Scientist: The target is a DUF1795 domain-containing protein from Bacteroidota: MKHLLIAGLLCSILISWKFDPVELEKKEILEGKVEILLPKHFGIMPEEMLLLKYPSENRPTLVYSDENGTVNIAFNLTASRASQQQLESYKKVFISTFKSSFPTAEWEGNGIKEINGRKVGYLEVVTQAIDTKIYNLLFFTDLDGRLLICTFNCTVENRVEWNEPGKRIFNSLTIK

The starting design is a 64-residue minibinder: DFEKKLKKKAKKAIKDFKKQKKKNEKKVKDAKEAGSEDYEILRILLSSGMSYPLNLKLLNEYPV

Folding the sequences together gives this model.
Amino acid sequence: MKHLLIAGLLCSILISWKFDPVELEKKEILEGKVEILLPKHFGIMPEEMLLLKYPSENRPTLVYSDENGTVNIAFNLTASRASQQQLESYKKVFISTFKSSFPTAEWEGNGIKEINGRKVGYLEVVTQAIDTKIYNLLFFTDLDGRLLICTFNCTVENRVEWNEPGKRIFNSLTIK
Amino acid sequence: DFEKKLKKKAKKAIKDFKKQKKKNEKKVKDAKEAGSEDYEILRILLSSGMSYPLNLKLLNEYPV
């Protein structure tokens, strides 16, 4: 009798855990120029955490994250000029730069993809960090003649939960 | 041409990134040796942020 009740409870817990997807909601950011899905329970990264994570004055324009900074999406509308024609060149230089900076990185993909009526460059790379590995999905396109660069990243332990949501976030990028 | 400009800027960004990487590694090592309560958060935050500062330096500090 007691063993059947315990097994029933464990089964219920496992089923609930397995079917608890990440909730995403549509957001307009960057003065309404960008529409993208973002995790419903993410907040804007607090300044204290932002300064710790990005110690230089060149920080992302906007960062959304979980409470502990283990899953992040960052947006940077840069000073660099960009056009649809230049995305391949940016991609090539980003890949070369990452290979030079992270020689042990594990590459999973790159390309130029049509997303919501616009070409978007992307790369996927797992970088070796201090006692952990980080999955990075970097994606970029032009916004009003400037390069917009977006980064979804998480610790590899979070990929079971976040790999599919990260792809959904990427595929939801819309430039208005 | 445009790609040559990017590659030239990328070389400077890589040098700056390597300096920051060493600083971050030292900061995490010191926290671990001190038994700091912040070790795990520092390790994760500094590690996950390292890939993004490289792109920021290339794009904001050395724009094309």

How does it sit?

Colleague: Its first helix runs along the target helix bearing Tyr90, Val93 and Thr97. Its second lies across the target's sheet and nearby loops, with binder Leu59 among target Tyr90, Phe94, Leu147 and Ile149. All structures and outcomes here are computed, with each effect coming from a comparison of predicted interfaces rather than a measurement.

Scientist: What does p.Tyr52Thr do to the binder?

Colleague: It outperforms the start in silico and becomes the reference, the best design so far. The tyrosine touches target Tyr54, Pro60, Ala74 and Thr151, while threonine keeps only Tyr54. Binder Met50 gains target Phe102, so a smaller residue may let the helix settle better.

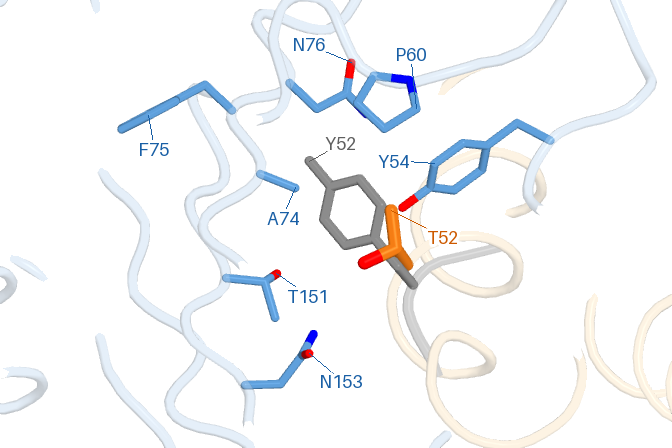
The p.Tyr52Thr site, with the old side chain gray, the new one orange, and target residues including Tyr54, Pro60 and Thr151 blue. Throughout, dashed lines are the polar contacts of just the one model drawn; a bond that most other predictions lack is treated as absent in the text.

Scientist: And p.Gly49Ala on that reference?

Colleague: This candidate is expected to be a much weaker binder. The added methyl meets target Lys53, which glycine only grazes, but binder Ser47 and Ser48 lose packing against the target's Ala129–Ile134 stretch. Perhaps it nudges the helix out of place.

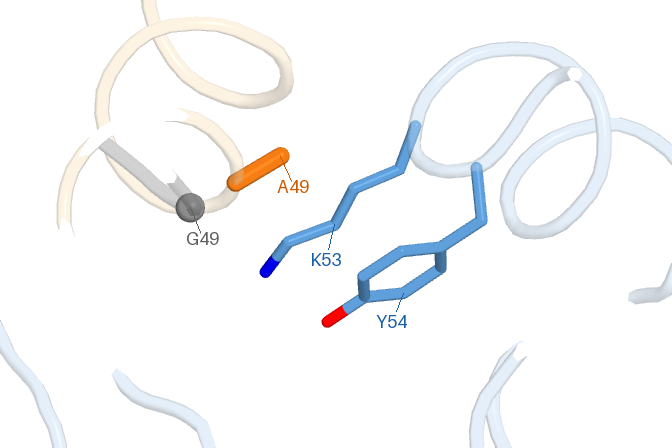
The p.Gly49Ala site beside target Lys53 and Tyr54.

Scientist: What about p.Glu3Asp?

Colleague: It is predicted to be very damaging. Aspartate keeps the hydrogen bond to target Ser89 but loses the packing against it, and the pose shifts. Glutamate's extra reach may help position the first helix.

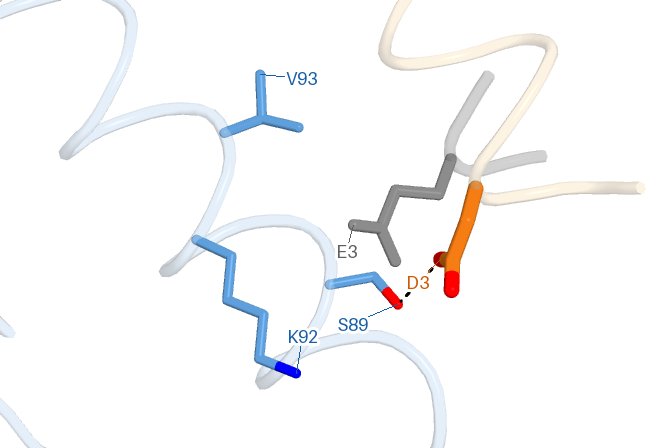
The p.Glu3Asp site with target Ser89, Lys92 and Val93.

Scientist: How do p.Phe2Glu and p.Leu56Ile fare together?

Colleague: They underperform badly in silico. In the reference, Phe2 rests on target Gln86, Ser89 and Tyr90, and Leu56 against the Asn58–Pro60 loop. The candidate has no reliable placement, so I cannot describe its contacts or apportion blame.

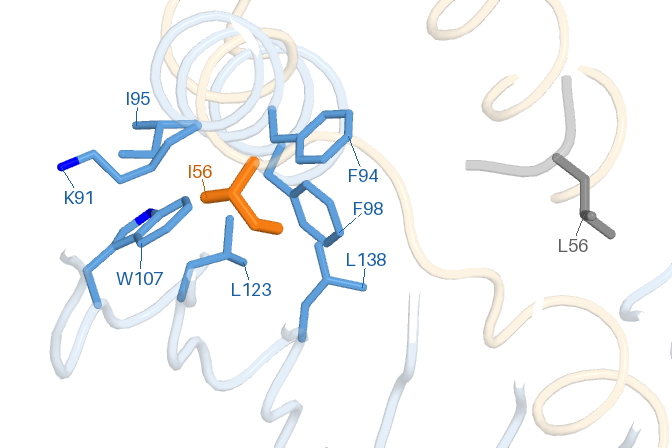
The p.Leu56Ile variant overlaid on the earlier pose, with target Phe94, Ile95 and Phe98.

Scientist: What of p.Ile14Gln with p.Phe17Gln?

Colleague: A far weaker binder is expected. Gln14 adds hydrogen bonds to target Thr97, Ser100 and Ser101, but Gln17 gives up phenylalanine's packing on Ser101 and Phe102. Polar contacts may be a poor trade for that nonpolar cover.

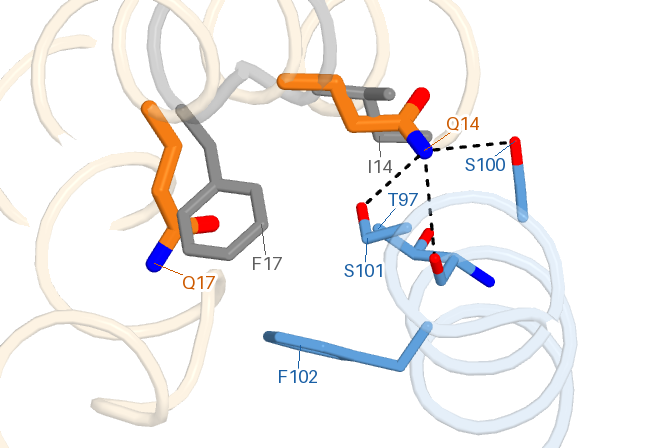
The p.Ile14Gln and p.Phe17Gln sites along target Thr97, Ser100, Ser101 and Phe102.

Scientist: And p.Ser51Leu with p.Pro53Gln?

Colleague: The pair is predicted to be advantageous and is carried forward. Leu51 gives up serine's hydrogen bond to target Asn136 but packs against it, Phe98 and Phe102. Binder Gln53 keeps proline's contact with target Tyr54 and bonds to the target's Lys53 backbone. Either better filling of an aromatic patch or removing a helical proline could explain the gain.

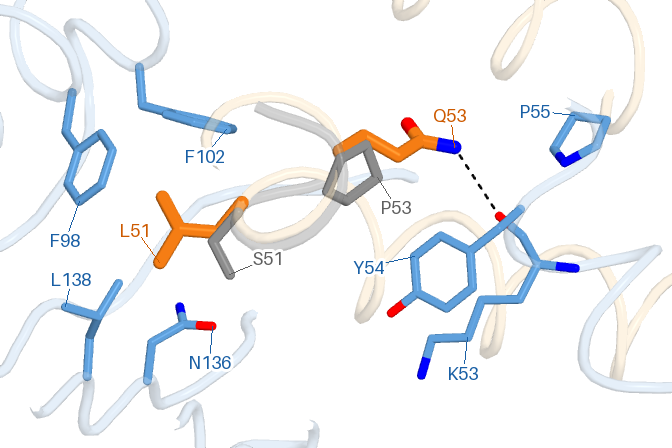
The p.Ser51Leu and p.Pro53Gln sites with target Lys53, Tyr54, Phe98 and Phe102.

Scientist: How does p.Arg43Tyr compare?

Colleague: It is predicted to be tolerated, with no clear gain, so the reference stays. Arginine touches target Ile130 and bonds to the Asp131 backbone, whereas tyrosine lies against Asp131 and Thr132. This loop seems to accept either arrangement.

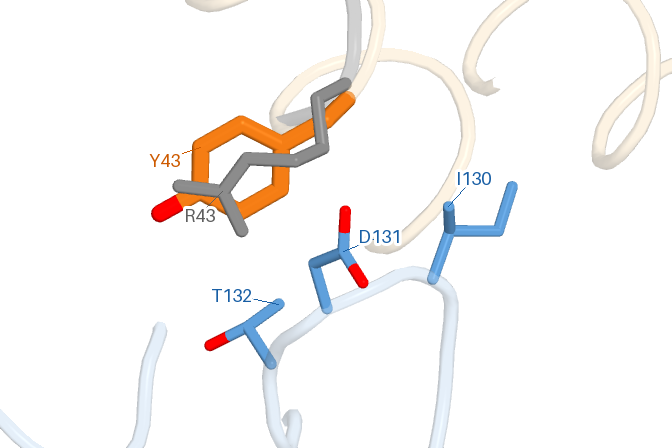
The p.Arg43Tyr site at target Ile130, Asp131 and Thr132.

Scientist: What happens with p.Phe17Leu and p.Ile44Phe?

Colleague: They underperform by a wide margin in silico. Phe44 extends beyond target Thr70 to Gly69, Ile134 and Thr155, while Leu17 hardly reaches Ser101 and Phe102. The cost could be the lost ring at 17, crowding at 44, or both.

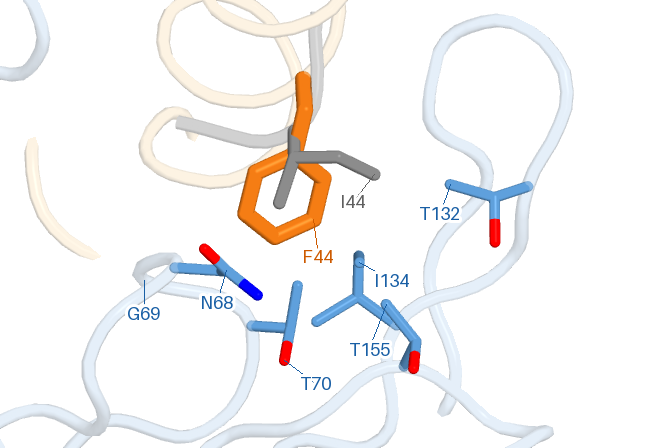
The p.Ile44Phe site among target Gly69, Thr70, Ile134 and Thr155.

Scientist: Suppose p.Leu45Ala is combined with p.Gly49Ala?

Colleague: That candidate is expected to be a stronger binder and becomes the reference. Ala45 keeps target Lys53 but releases Met49 and Leu52, and Ala49 now sits against Lys53 and Tyr54. Trimming 45 may make room for the methyl one turn away that fared poorly alone. However, binder positions 51 and 53 have also changed since then.

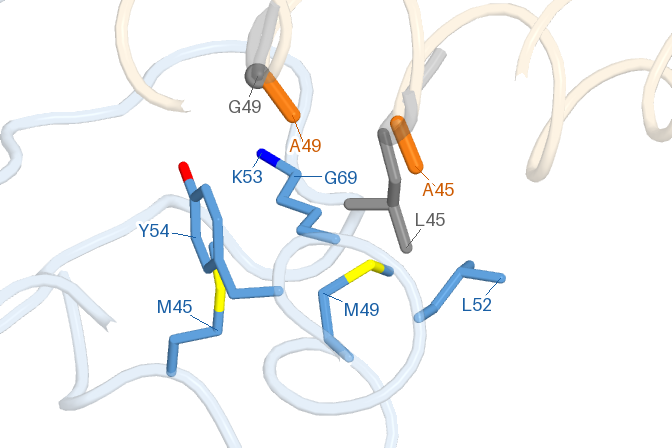
The p.Leu45Ala and p.Gly49Ala sites with target Met49, Leu52, Lys53 and Tyr54.

Scientist: What about p.Glu25Asp?

Colleague: It performs about the same in silico and is not kept. Both acids touch target Ile130. Binder Lys32 gains a salt bridge to target Asp131 while binder Ser47 loses its hydrogen bond to the Ile130 backbone, so the changes may offset each other.

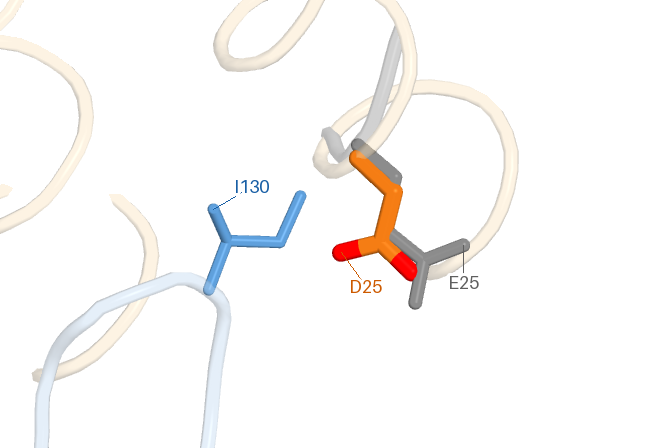
The p.Glu25Asp site beside target Ile130.

Scientist: And p.Lys7Val with p.Glu61Asn?

Colleague: Together they are predicted to be severely damaging. Lys7 lies against target Val93 and Glu61 hydrogen-bonds to target Asn58, and neither shorter replacement holds a consistent contact. Reach may matter at either site.

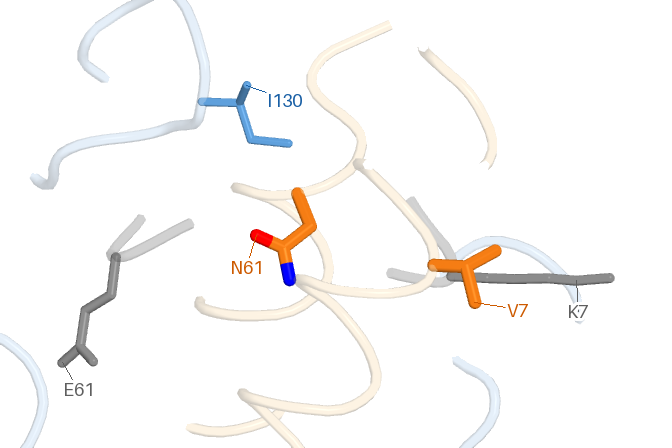
The p.Lys7Val and p.Glu61Asn candidate with the earlier binder overlaid and target Ile130 drawn.

Scientist: How about p.Leu51Pro with p.Thr52Tyr?

Colleague: Expect a weaker binder. Pro51 keeps leucine's partners, and Tyr52 adds hydrogen bonds to target Asn72, Thr151 and Asn153, yet binder Leu59 loses its backbone-to-backbone bond with target Ser80. Proline strain or tyrosine bulk could be displacing the end of the helix.

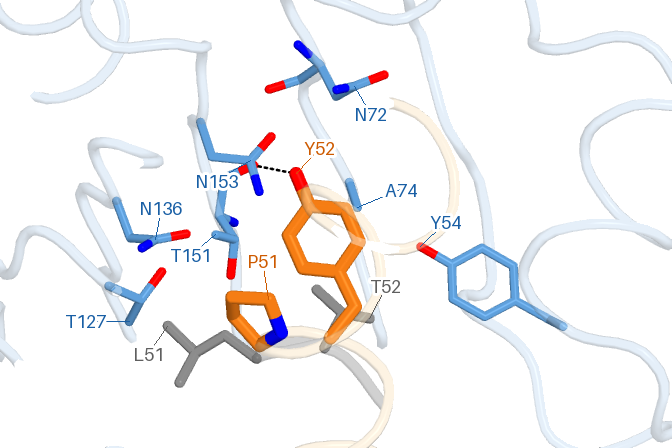
The p.Leu51Pro and p.Thr52Tyr sites with target Tyr54, Asn72, Asn136, Thr151 and Asn153.

Scientist: What do p.Asn60Thr and p.Glu61His do?

Colleague: They underperform heavily in silico. Asn60 hydrogen-bonds to target Asn58, Asn76 and the Ala79 backbone, and threonine retains only the Asn76 bond. His61 loses glutamate's bond to Asn58. Nearby backbone bonds go too, suggesting that this polar network holds the helix end down.

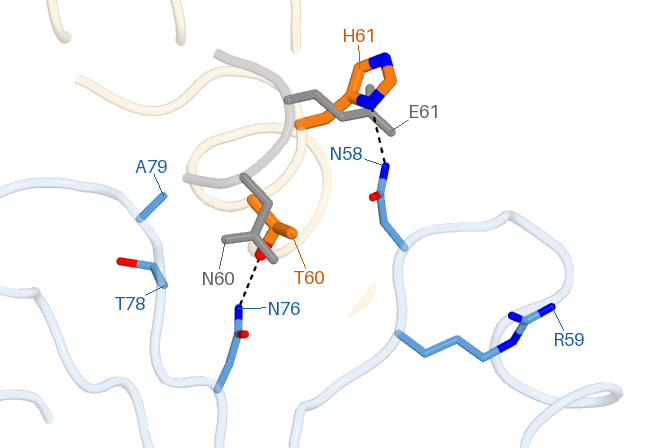
The p.Asn60Thr and p.Glu61His sites with target Asn58, Asn76 and Ala79.

Scientist: And p.Asn55Leu?

Colleague: The prediction is neutral, leaving the reference unchanged. Leucine trades target Ile149 for Phe94, Phe98 and Leu138. That looks like a good hydrophobic match, and the contacts do not clearly explain why it brings no gain.

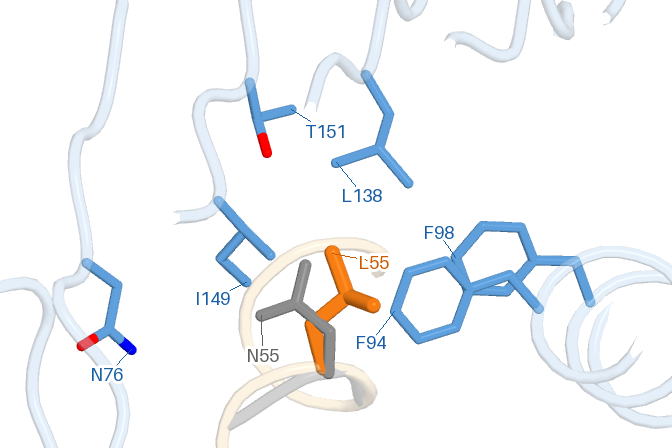
The p.Asn55Leu site among target Phe94, Phe98, Leu138 and Ile149.

Scientist: What about p.Phe2Tyr with p.Leu58Ala?

Colleague: This is expected to be a much weaker binder. The pose changes: Tyr2 has no lasting contact to replace phenylalanine's with target Gln86, Ser89 and Tyr90, and Ala58 lacks leucine's packing on target Phe94. Either residue may be an anchor.

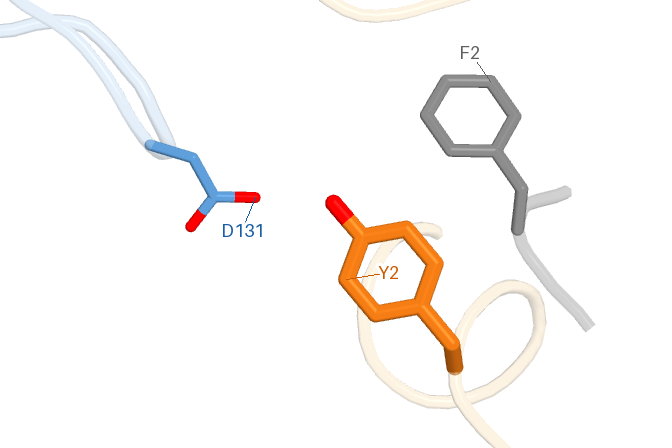
The p.Phe2Tyr site with the earlier binder overlaid and target Asp131 drawn.

Scientist: And p.Phe17Val with p.Leu59Phe?

Colleague: The combination is predicted to be damaging. Val17 only brushes target Ser101 and Phe102. Phe59 keeps leucine's packing partners but loses the backbone-to-backbone bond with target Ser80. Too little bulk at 17 or too much at 59 would fit.

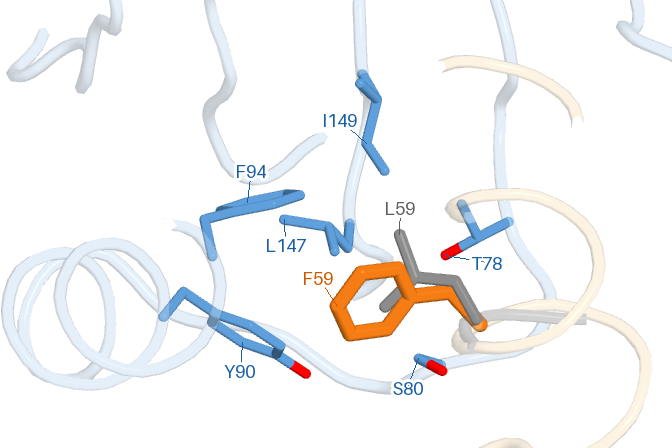
The p.Leu59Phe site among target Ser80, Tyr90, Phe94, Leu147 and Ile149.

Scientist: Which design is best overall?

Colleague: The one carrying p.Leu45Ala, p.Gly49Ala, p.Ser51Leu, p.Tyr52Thr and p.Pro53Gln. It far outperforms the start in silico, with a confidently predicted interface: DFEKKLKKKAKKAIKDFKKQKKKNEKKVKDAKEAGSEDYEILRIALSSAMLTQLNLKLLNEYPV

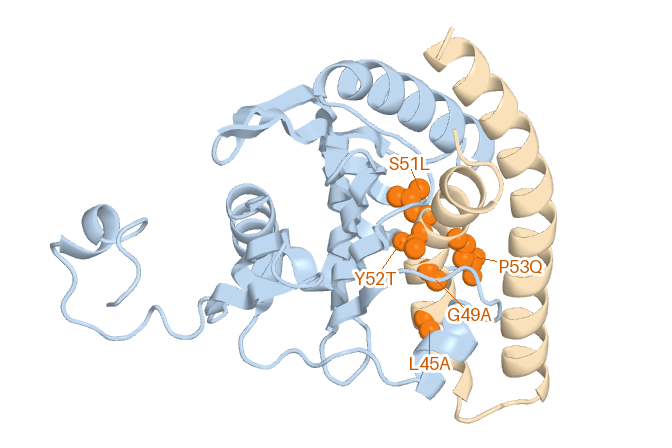
The final complex, with the target pale blue, the binder pale orange and the changed side chains as orange spheres.

Scientist: So what does this target want from a binder?

Colleague: The predictions favor nonpolar cover for its aromatic residues: binder Phe2 on target Tyr90, Phe17 and Leu51 on Phe102, and Leu58 and Leu59 on Phe94. They also favor polar groups with enough reach, namely binder Glu3 at target Ser89, and Asn60 and Glu61 at target Asn58. Beside target Lys53 and Tyr54, they prefer small residues at binder 45, 49 and 52, with glutamine at 53. Binder positions 25, 43 and 55 accept the alternatives tried.

The changes to avoid are shortening Glu3, adding Ala49 while Leu45 remains, and probably losing the ring at 2 or 17 or disturbing the backbone bonding to target Ser80. Many of these preferences rest on paired mutations, so individual roles remain inferences. Throughout, the fit of the whole helix seems to matter more than extra contacts at any one side chain.